# A minibinder for Burkholderia D-fructose-6-phosphate amidotransferase

Target sequence: MTAYIVFDIDVHDARGYEEYREIGAPTVAEFGGRFLVRGGEAATLEGAWSPRRVVVLEFDSIERAQAWYESDGYRRAREIRERTARTIGIIVQGAAPATTVGERG

Starting binder: MLERVLAEIAELKRSVSLIEFPSDDVFRRAREEAIRIQRSALDQVPESEGEEVLNAMDEFDTAQFAQYMRAKRRRAAR

The two are predicted to dock like this:
């Protein structure tokens, strides 16, 4: 089942963060992932959350998403991201084709 | 200065649909040039404005990659 990684990234060193983008972005595709949202405009609907830079990645499975996140290639990029930004992130299992409600494809 | 930097990036993004990527090597060189331009753009703004420039750069990168994939699919369809 498809899985998603959601990041909310508060960048405090944009020039250093660019190095993260250069190294990290290619690793997403290497693990079969793709960007669904990449810093697009965001608006708060409710709650106290005020997102900064939102990134949503899609992977074929939670295992692939975890493998990407733990990969040597991404780990090197992650070190740069941690020095240049503060991040909150999660992995989320995508919805399976529904058995009780929803549509089936 | 931010306004001018953002406008320049937006114009480059609009032009992407006119660019052909006949090979992976042409795309690789285009990525190298985009990186140089993007680094220069970040150097022109104060840190507090960097996030807006980064978001604009991501919009360009997304459009450029989409154009590259379109060309790659056309080659594969032969």
């Amino acid at each position: 089942m498809t899985a998603y990684i959601v990041f909310d990234i508060d960048v405090h060193d944009a020039r250093g963060y660019e190095e993260y983008r250069e190294i990290g972005a290619p690793t997403v595709a290497e693990f079969g992932g793709r960007f669904l949202v990449r810093g697009g405009e965001a608006a708060t609907l409710e709650g106290a959350w005020s997102p900064r830079r939102v990134v949503v990645l899609e992977f074929d499975s939670i295992e692939r998403a975890q493998a990407w996140y733990e990969s040597d290639g991404y780990r090197r990029a992650r070190e740069i991201r941690e020095r240049t930004a503060r991040t909150i992130g999660i992995i989320v299992q995508g919805a399976a084709p529904a058995t009780t409600v929803g549509e089936r494809g | 200065m931010l306004e001018r930097v953002l406008a320049e990036i937006a114009e480059l993004k609009r032009s992407v649909s006119l660019i052909e990527f006949p090979s992976d090597d042409v795309f690789r060189r285009a990525r190298e040039e985009a990186i140089r331009i993007q680094r220069s753009a970040l150097d022109q703004v104060p840190e507090s404005e960097g996030e807006e420039v980064l978001n604009a750069m991501d919009e360009f990168d997304t459009a450029q990659f989409a154009q590259y994939m379109r060309a790659k699919r056309r080659r594969a369809a032969r």

All structures and outcomes here come from computation, not from measurement.

## Binder helices 2 and 3

Trial 1. What do the binder swaps R39Q and E51D do?

Prediction: Computed binding goes down. Binder Arg39 forms a salt bridge with target Glu22, and binder Glu51 with target Arg52. Neutralizing one and shortening the other may weaken these pairings, but the variant cannot be placed reliably.

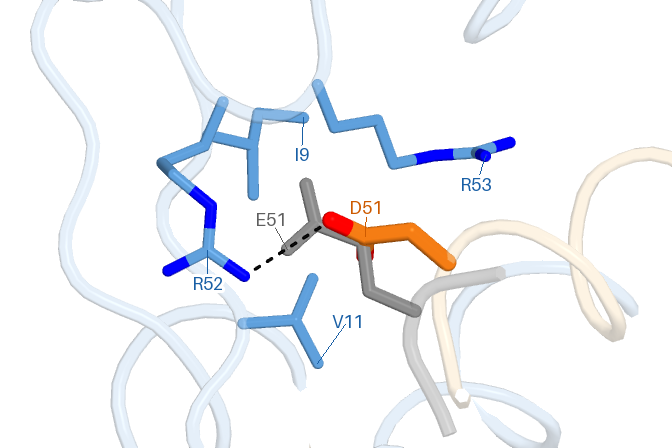
E51D near target Arg52 and Arg53, with the old side chain gray, the new one orange and target residues blue. These views use one predicted model apiece and draw its polar contacts as dashes; the description keeps to bonds found in a majority of the models.

Trial 2. How do L42V and M57F fare?

Prediction: The pair is computed to be unfavorable. Binder Leu42 rests against target Ala14, Arg15 and Glu18, and binder Met57 against target Arg21. Valine may be too short or phenylalanine too bulky; no dependable complex emerges to tell.

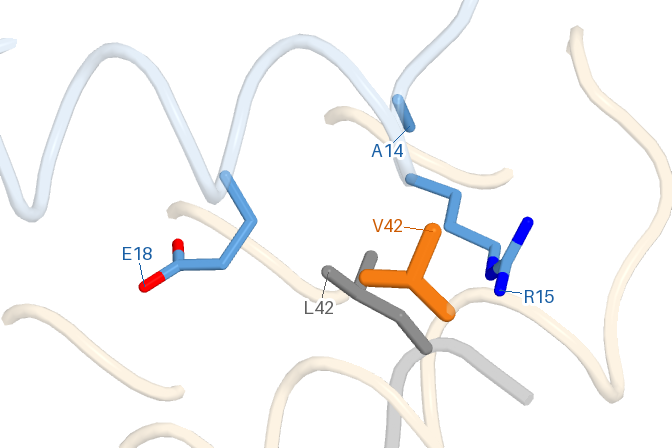
L42V beside target Ala14, Arg15 and Glu18.

Trial 3. What follows from Q38Y and M57A?

Prediction: Predicted binding is greatly improved, and this becomes the parent sequence. Binder Tyr38 lies against target Glu18, which glutamine only grazed, while binder Ala57 gives up most contact with target Arg21. Binder Arg31 gains a hydrogen bond to the target's Glu22 backbone, and binder Asn55 leaves target Gly39. A broad ring, more room for target Arg21, or both may help.

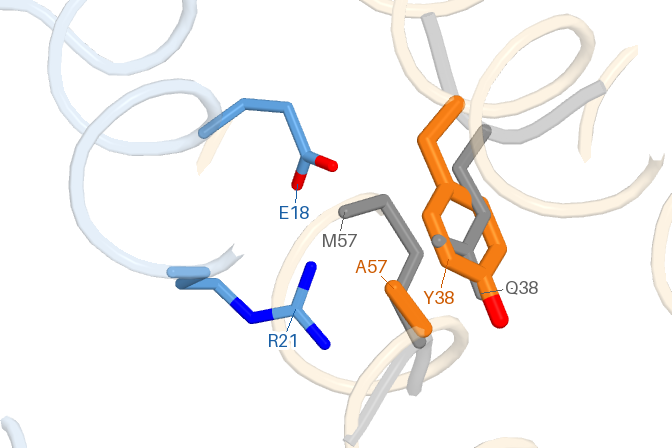
Q38Y and M57A with target Glu18 and Arg21.

Trial 4. What about D43E with L54F?

Prediction: This is a far poorer predicted binder. Binder Asp43 pairs with target Arg15, and binder Leu54 nestles among target Val11, Ala14 and Tyr17. Both swaps keep the chemical class but add size, suggesting a tight fit, though the new arrangement is uncertain.

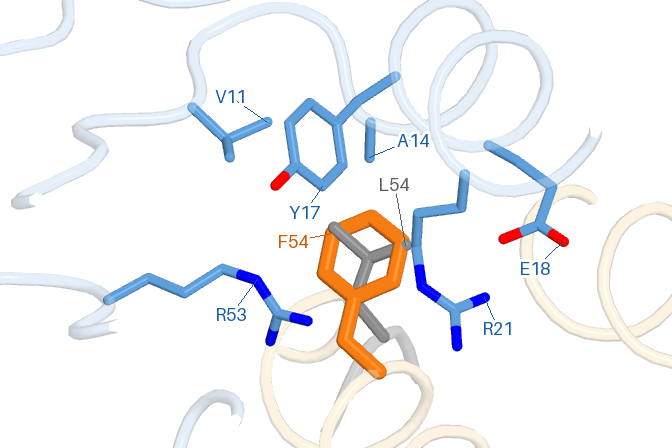
L54F among target Val11, Ala14 and Tyr17.

Trial 5. How do E47D and A57M compare with the parent sequence?

Prediction: Computed binding falls sharply. Binder Glu47 lies over target Asp13 and Ala14, hydrogen-bonding to the latter's backbone. Aspartate may not reach, and methionine may crowd target Arg21, but there is no trustworthy model to check.

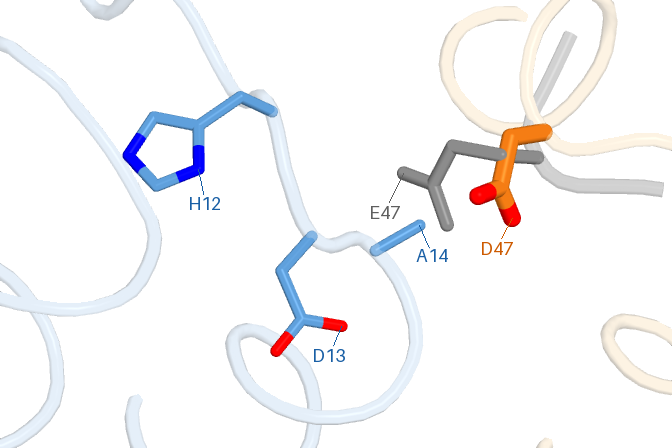
E47D near target His12, Asp13 and Ala14.

## The margins of the interface

Trial 6. What happens with S15E and M69E?

Prediction: Predicted binding is reduced. Both swaps add negative charge, but neither binder position keeps in contact with the target before or after, so contacts do not explain the loss.

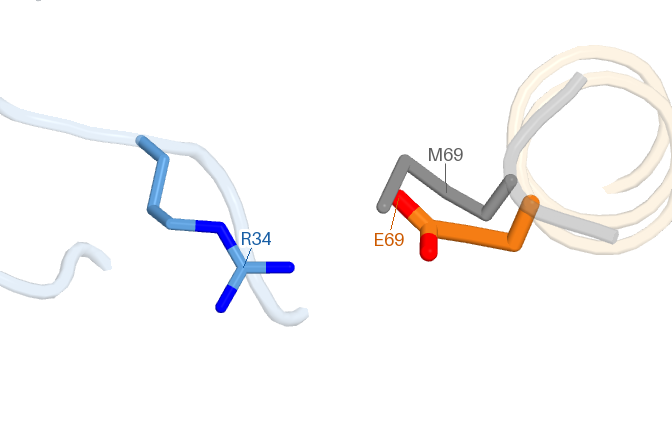
M69E near target Arg34, with the old binder laid onto the new pose.

Trial 7. What is the effect of E51D with F65W?

Prediction: The pair is predicted to be advantageous and is kept. Binder Trp65 reaches target Ala29, whereas phenylalanine had no lasting partner. Binder position 51 stays marginal, brushing target Val11 and Arg53 instead of Arg52 and Arg53. The larger ring's nonpolar contact is a plausible cause, although it is not tested alone.

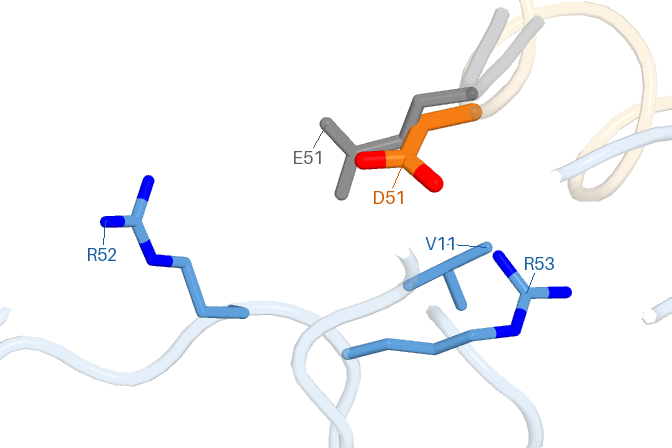
E51D with target Val11, Arg52 and Arg53.

## Around target Glu18, Arg21 and Glu22

Trial 8. What do I35Y and Y38N do?

Prediction: Computed binding goes down. Binder Tyr35 keeps isoleucine's contact with target Glu22, leans on target Arg21 and hydrogen-bonds to its backbone. Binder Asn38 adds a hydrogen bond to target Glu18. However, bonds from binder Arg31 to target Glu22 and from the binder's Ala57 backbone to target Arg21 disappear. These losses, or removing the ring at binder position 38, may outweigh the gains.

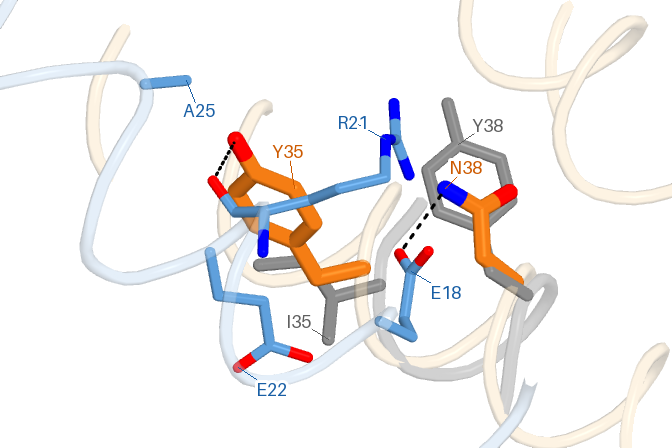
I35Y and Y38N beside target Glu18, Arg21 and Glu22.

Trial 9. How do R29E and I35H fare?

Prediction: The result is a better predicted binder and the new parent sequence. Binder His35 still sits on target Glu22 and adds a hydrogen bond to target Glu18, which isoleucine's side chain cannot make. Binder position 29 stays out of contact, though its charge reversal could contribute. The binder Arg31 and Ala57 bonds vanish here too, so their loss alone is unlikely to explain trial 8.

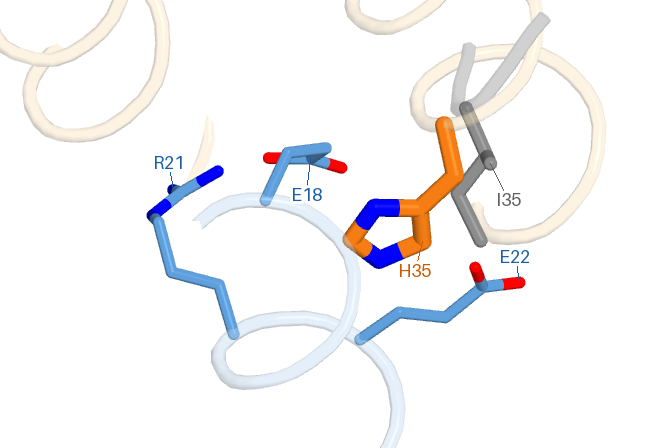
I35H with target Glu18, Arg21 and Glu22.

Trial 10. What about N55L with A57L?

Prediction: These swaps are predicted to be severely damaging. Binder Asn55 hydrogen-bonds to target Arg53; leucine cannot, and only skims target Arg38 and Gly39. Binder Leu57 merely brushes target Glu18 and Arg21 despite its added bulk. Either swap could be responsible, and new contact between binder Glu47 and target His12 does not compensate.

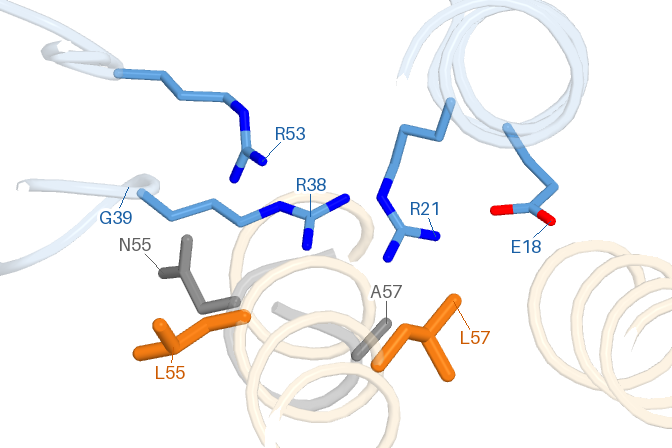
N55L and A57L near target Glu18, Arg21, Arg38, Gly39 and Arg53.

## Binder helix 1 and the adjoining loop

Trial 11. What follows from L18D and P22R?

Prediction: Computed binding goes up, and both swaps carry forward. Neither binder position, old or new, holds on to the target. Binder Arg31 regains its bond to the target's Glu22 backbone and settles against target Pro26, suggesting an indirect effect whose route is unclear.

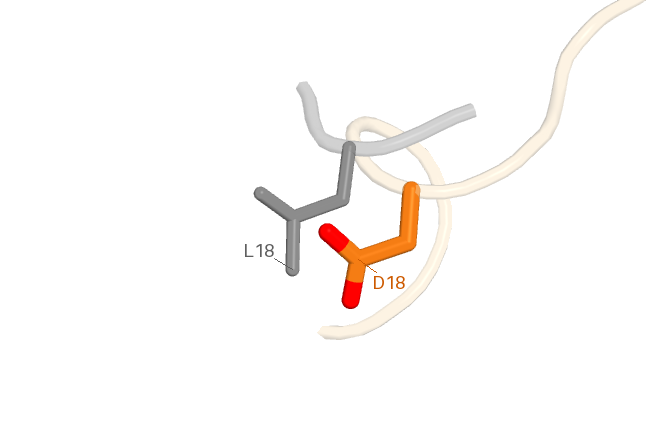
L18D, with no target residue close enough to draw.

## The target's Ala14 patch and nearby arginines

Trial 12. What happens with L54H and D58N?

Prediction: Predicted binding is greatly reduced. Binder Leu54 covers target Val11, Ala14, Tyr17 and Arg53, while binder Asp58 forms salt bridges with target Arg21, Arg38 and Arg53. The variant finds no convincing placement, perhaps because histidine is too polar for the patch or asparagine lacks the charge.

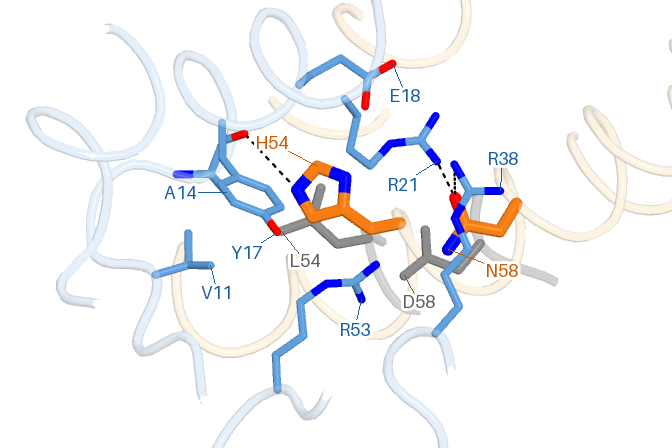
L54H and D58N among target Val11, Ala14, Tyr17, Arg21, Arg38 and Arg53.

Trial 13. How do D51A and A57L compare with the parent sequence?

Prediction: They are computed to be highly unfavorable. Binder Ala51 loses aspartate's light touch on target Val11 and Arg53, and binder Leu57 again grazes target Glu18 and Arg21. Binder Arg31 and Trp65 also lose their contacts, hinting that a larger residue 57 may shift the binder.

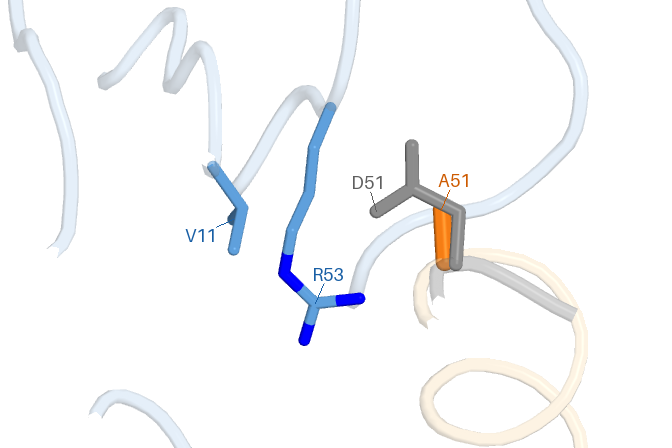
D51A near target Val11 and Arg53.

Trial 14. What do L42R and N55T do?

Prediction: Computed binding drops steeply. Arginine in place of binder Leu42 would bring positive charge beside target Arg15, and threonine may not reach target Arg53 as binder Asn55 does. Both remain inferences, since the modelled complex is unreliable.

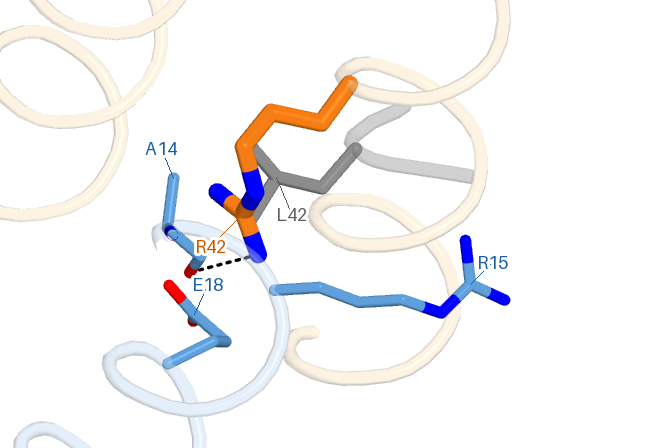
L42R beside target Ala14, Arg15 and Glu18.

Trial 15. What is the effect of H35N with D58W?

Prediction: This is a much poorer predicted binder. Binder Trp58 spreads over target Tyr17, Arg21, Arg38 and Arg53 but forfeits aspartate's salt bridges. Binder Asn35 stays on target Glu22 without bonding to target Glu18. Links from binder Arg31 to target Glu22 and binder Asp61 to target Arg38 also break. Bulk seems a poor substitute for charge here, though both swaps may contribute.

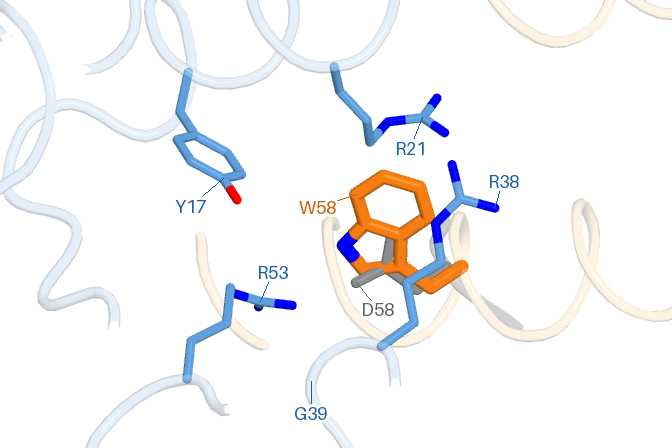
D58W among target Tyr17, Arg21, Arg38 and Arg53.

Trial 16. What about L54M with D61Q?

Prediction: The pair is predicted to be very damaging. Binder Asp61 pairs with target Arg21 and Arg38, an attraction that neutral glutamine should weaken. Methionine may also fit the target's Ala14 patch less snugly than branched leucine. The new contacts cannot be assigned with confidence.

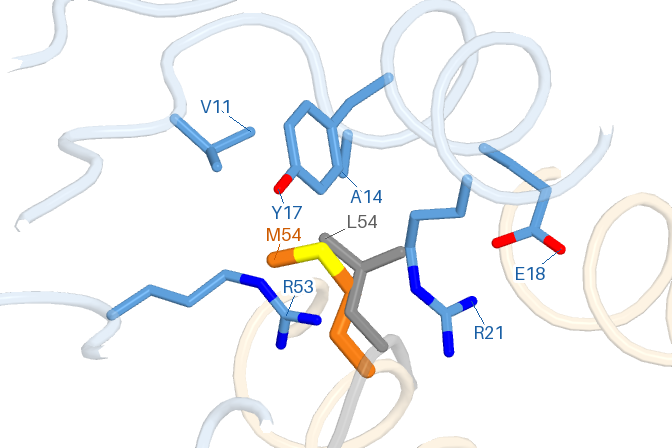
L54M near target Val11, Ala14 and Tyr17.

## The target helix from Glu18 to Pro26

Trial 17. How do R31V and Y38N fare?

Prediction: Predicted binding is reduced. Binder Val31 loses arginine's contacts with target Glu22 and Pro26. Binder Asn38 hydrogen-bonds to target Glu18, which binder Arg39 now also touches, and the binder's Ala57 backbone bonds to target Arg21. As in trial 8, extra hydrogen bonds may not repay the loss of tyrosine's ring or arginine's reach.

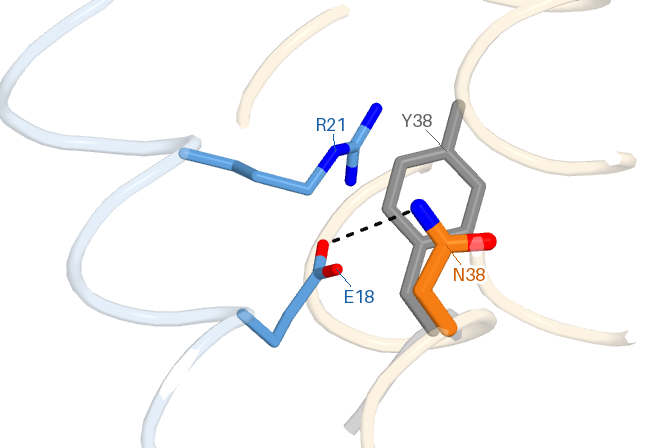
Y38N with target Glu18 and Arg21.

## The whole interface

The best design comes from trial 11 and carries L18D, P22R, R29E, I35H, Q38Y, E51D, M57A and F65W. It is a far better predicted binder than the start, with a confidently modelled interface.

Final binder: MLERVLAEIAELKRSVSDIEFRSDDVFREAREEAHRIYRSALDQVPESEGDEVLNAADEFDTAQWAQYMRAKRRRAAR

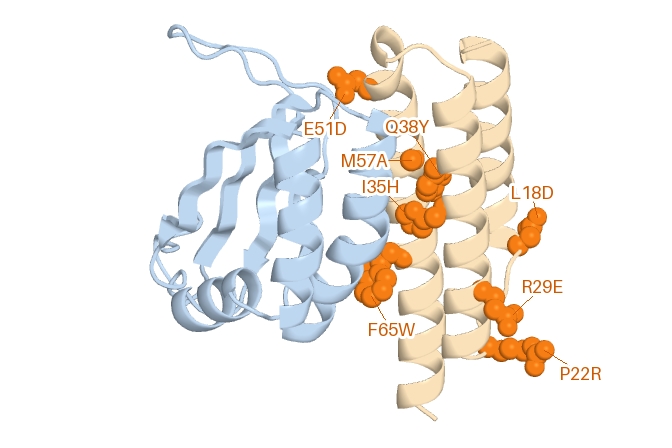
The final complex, target pale blue and binder pale orange, with side chains that differ from the start as orange spheres.

Because the swaps come in pairs, preferences at single positions are inferred. The predictions favor aspartates at binder positions 58 and 61 facing the target's Arg21, Arg38 and Arg53 cluster, supported by a hydrogen bond from binder Asn55. They favor leucines at binder positions 42 and 54 around target Ala14, and a small alanine at 57 beside target Arg21.

Along the target helix from Glu18 to Ala29, the favored binder offers the rings of His35, Tyr38 and Trp65 and the long side chain of Arg31. It keeps its own Arg39 and Asp43 paired with target Glu22 and Arg15, and its Glu47 within reach of the target backbone. The predictions argue against neutralizing the binder's central aspartates, enlarging its residue 57, or changing the shape or polarity of its interface leucines.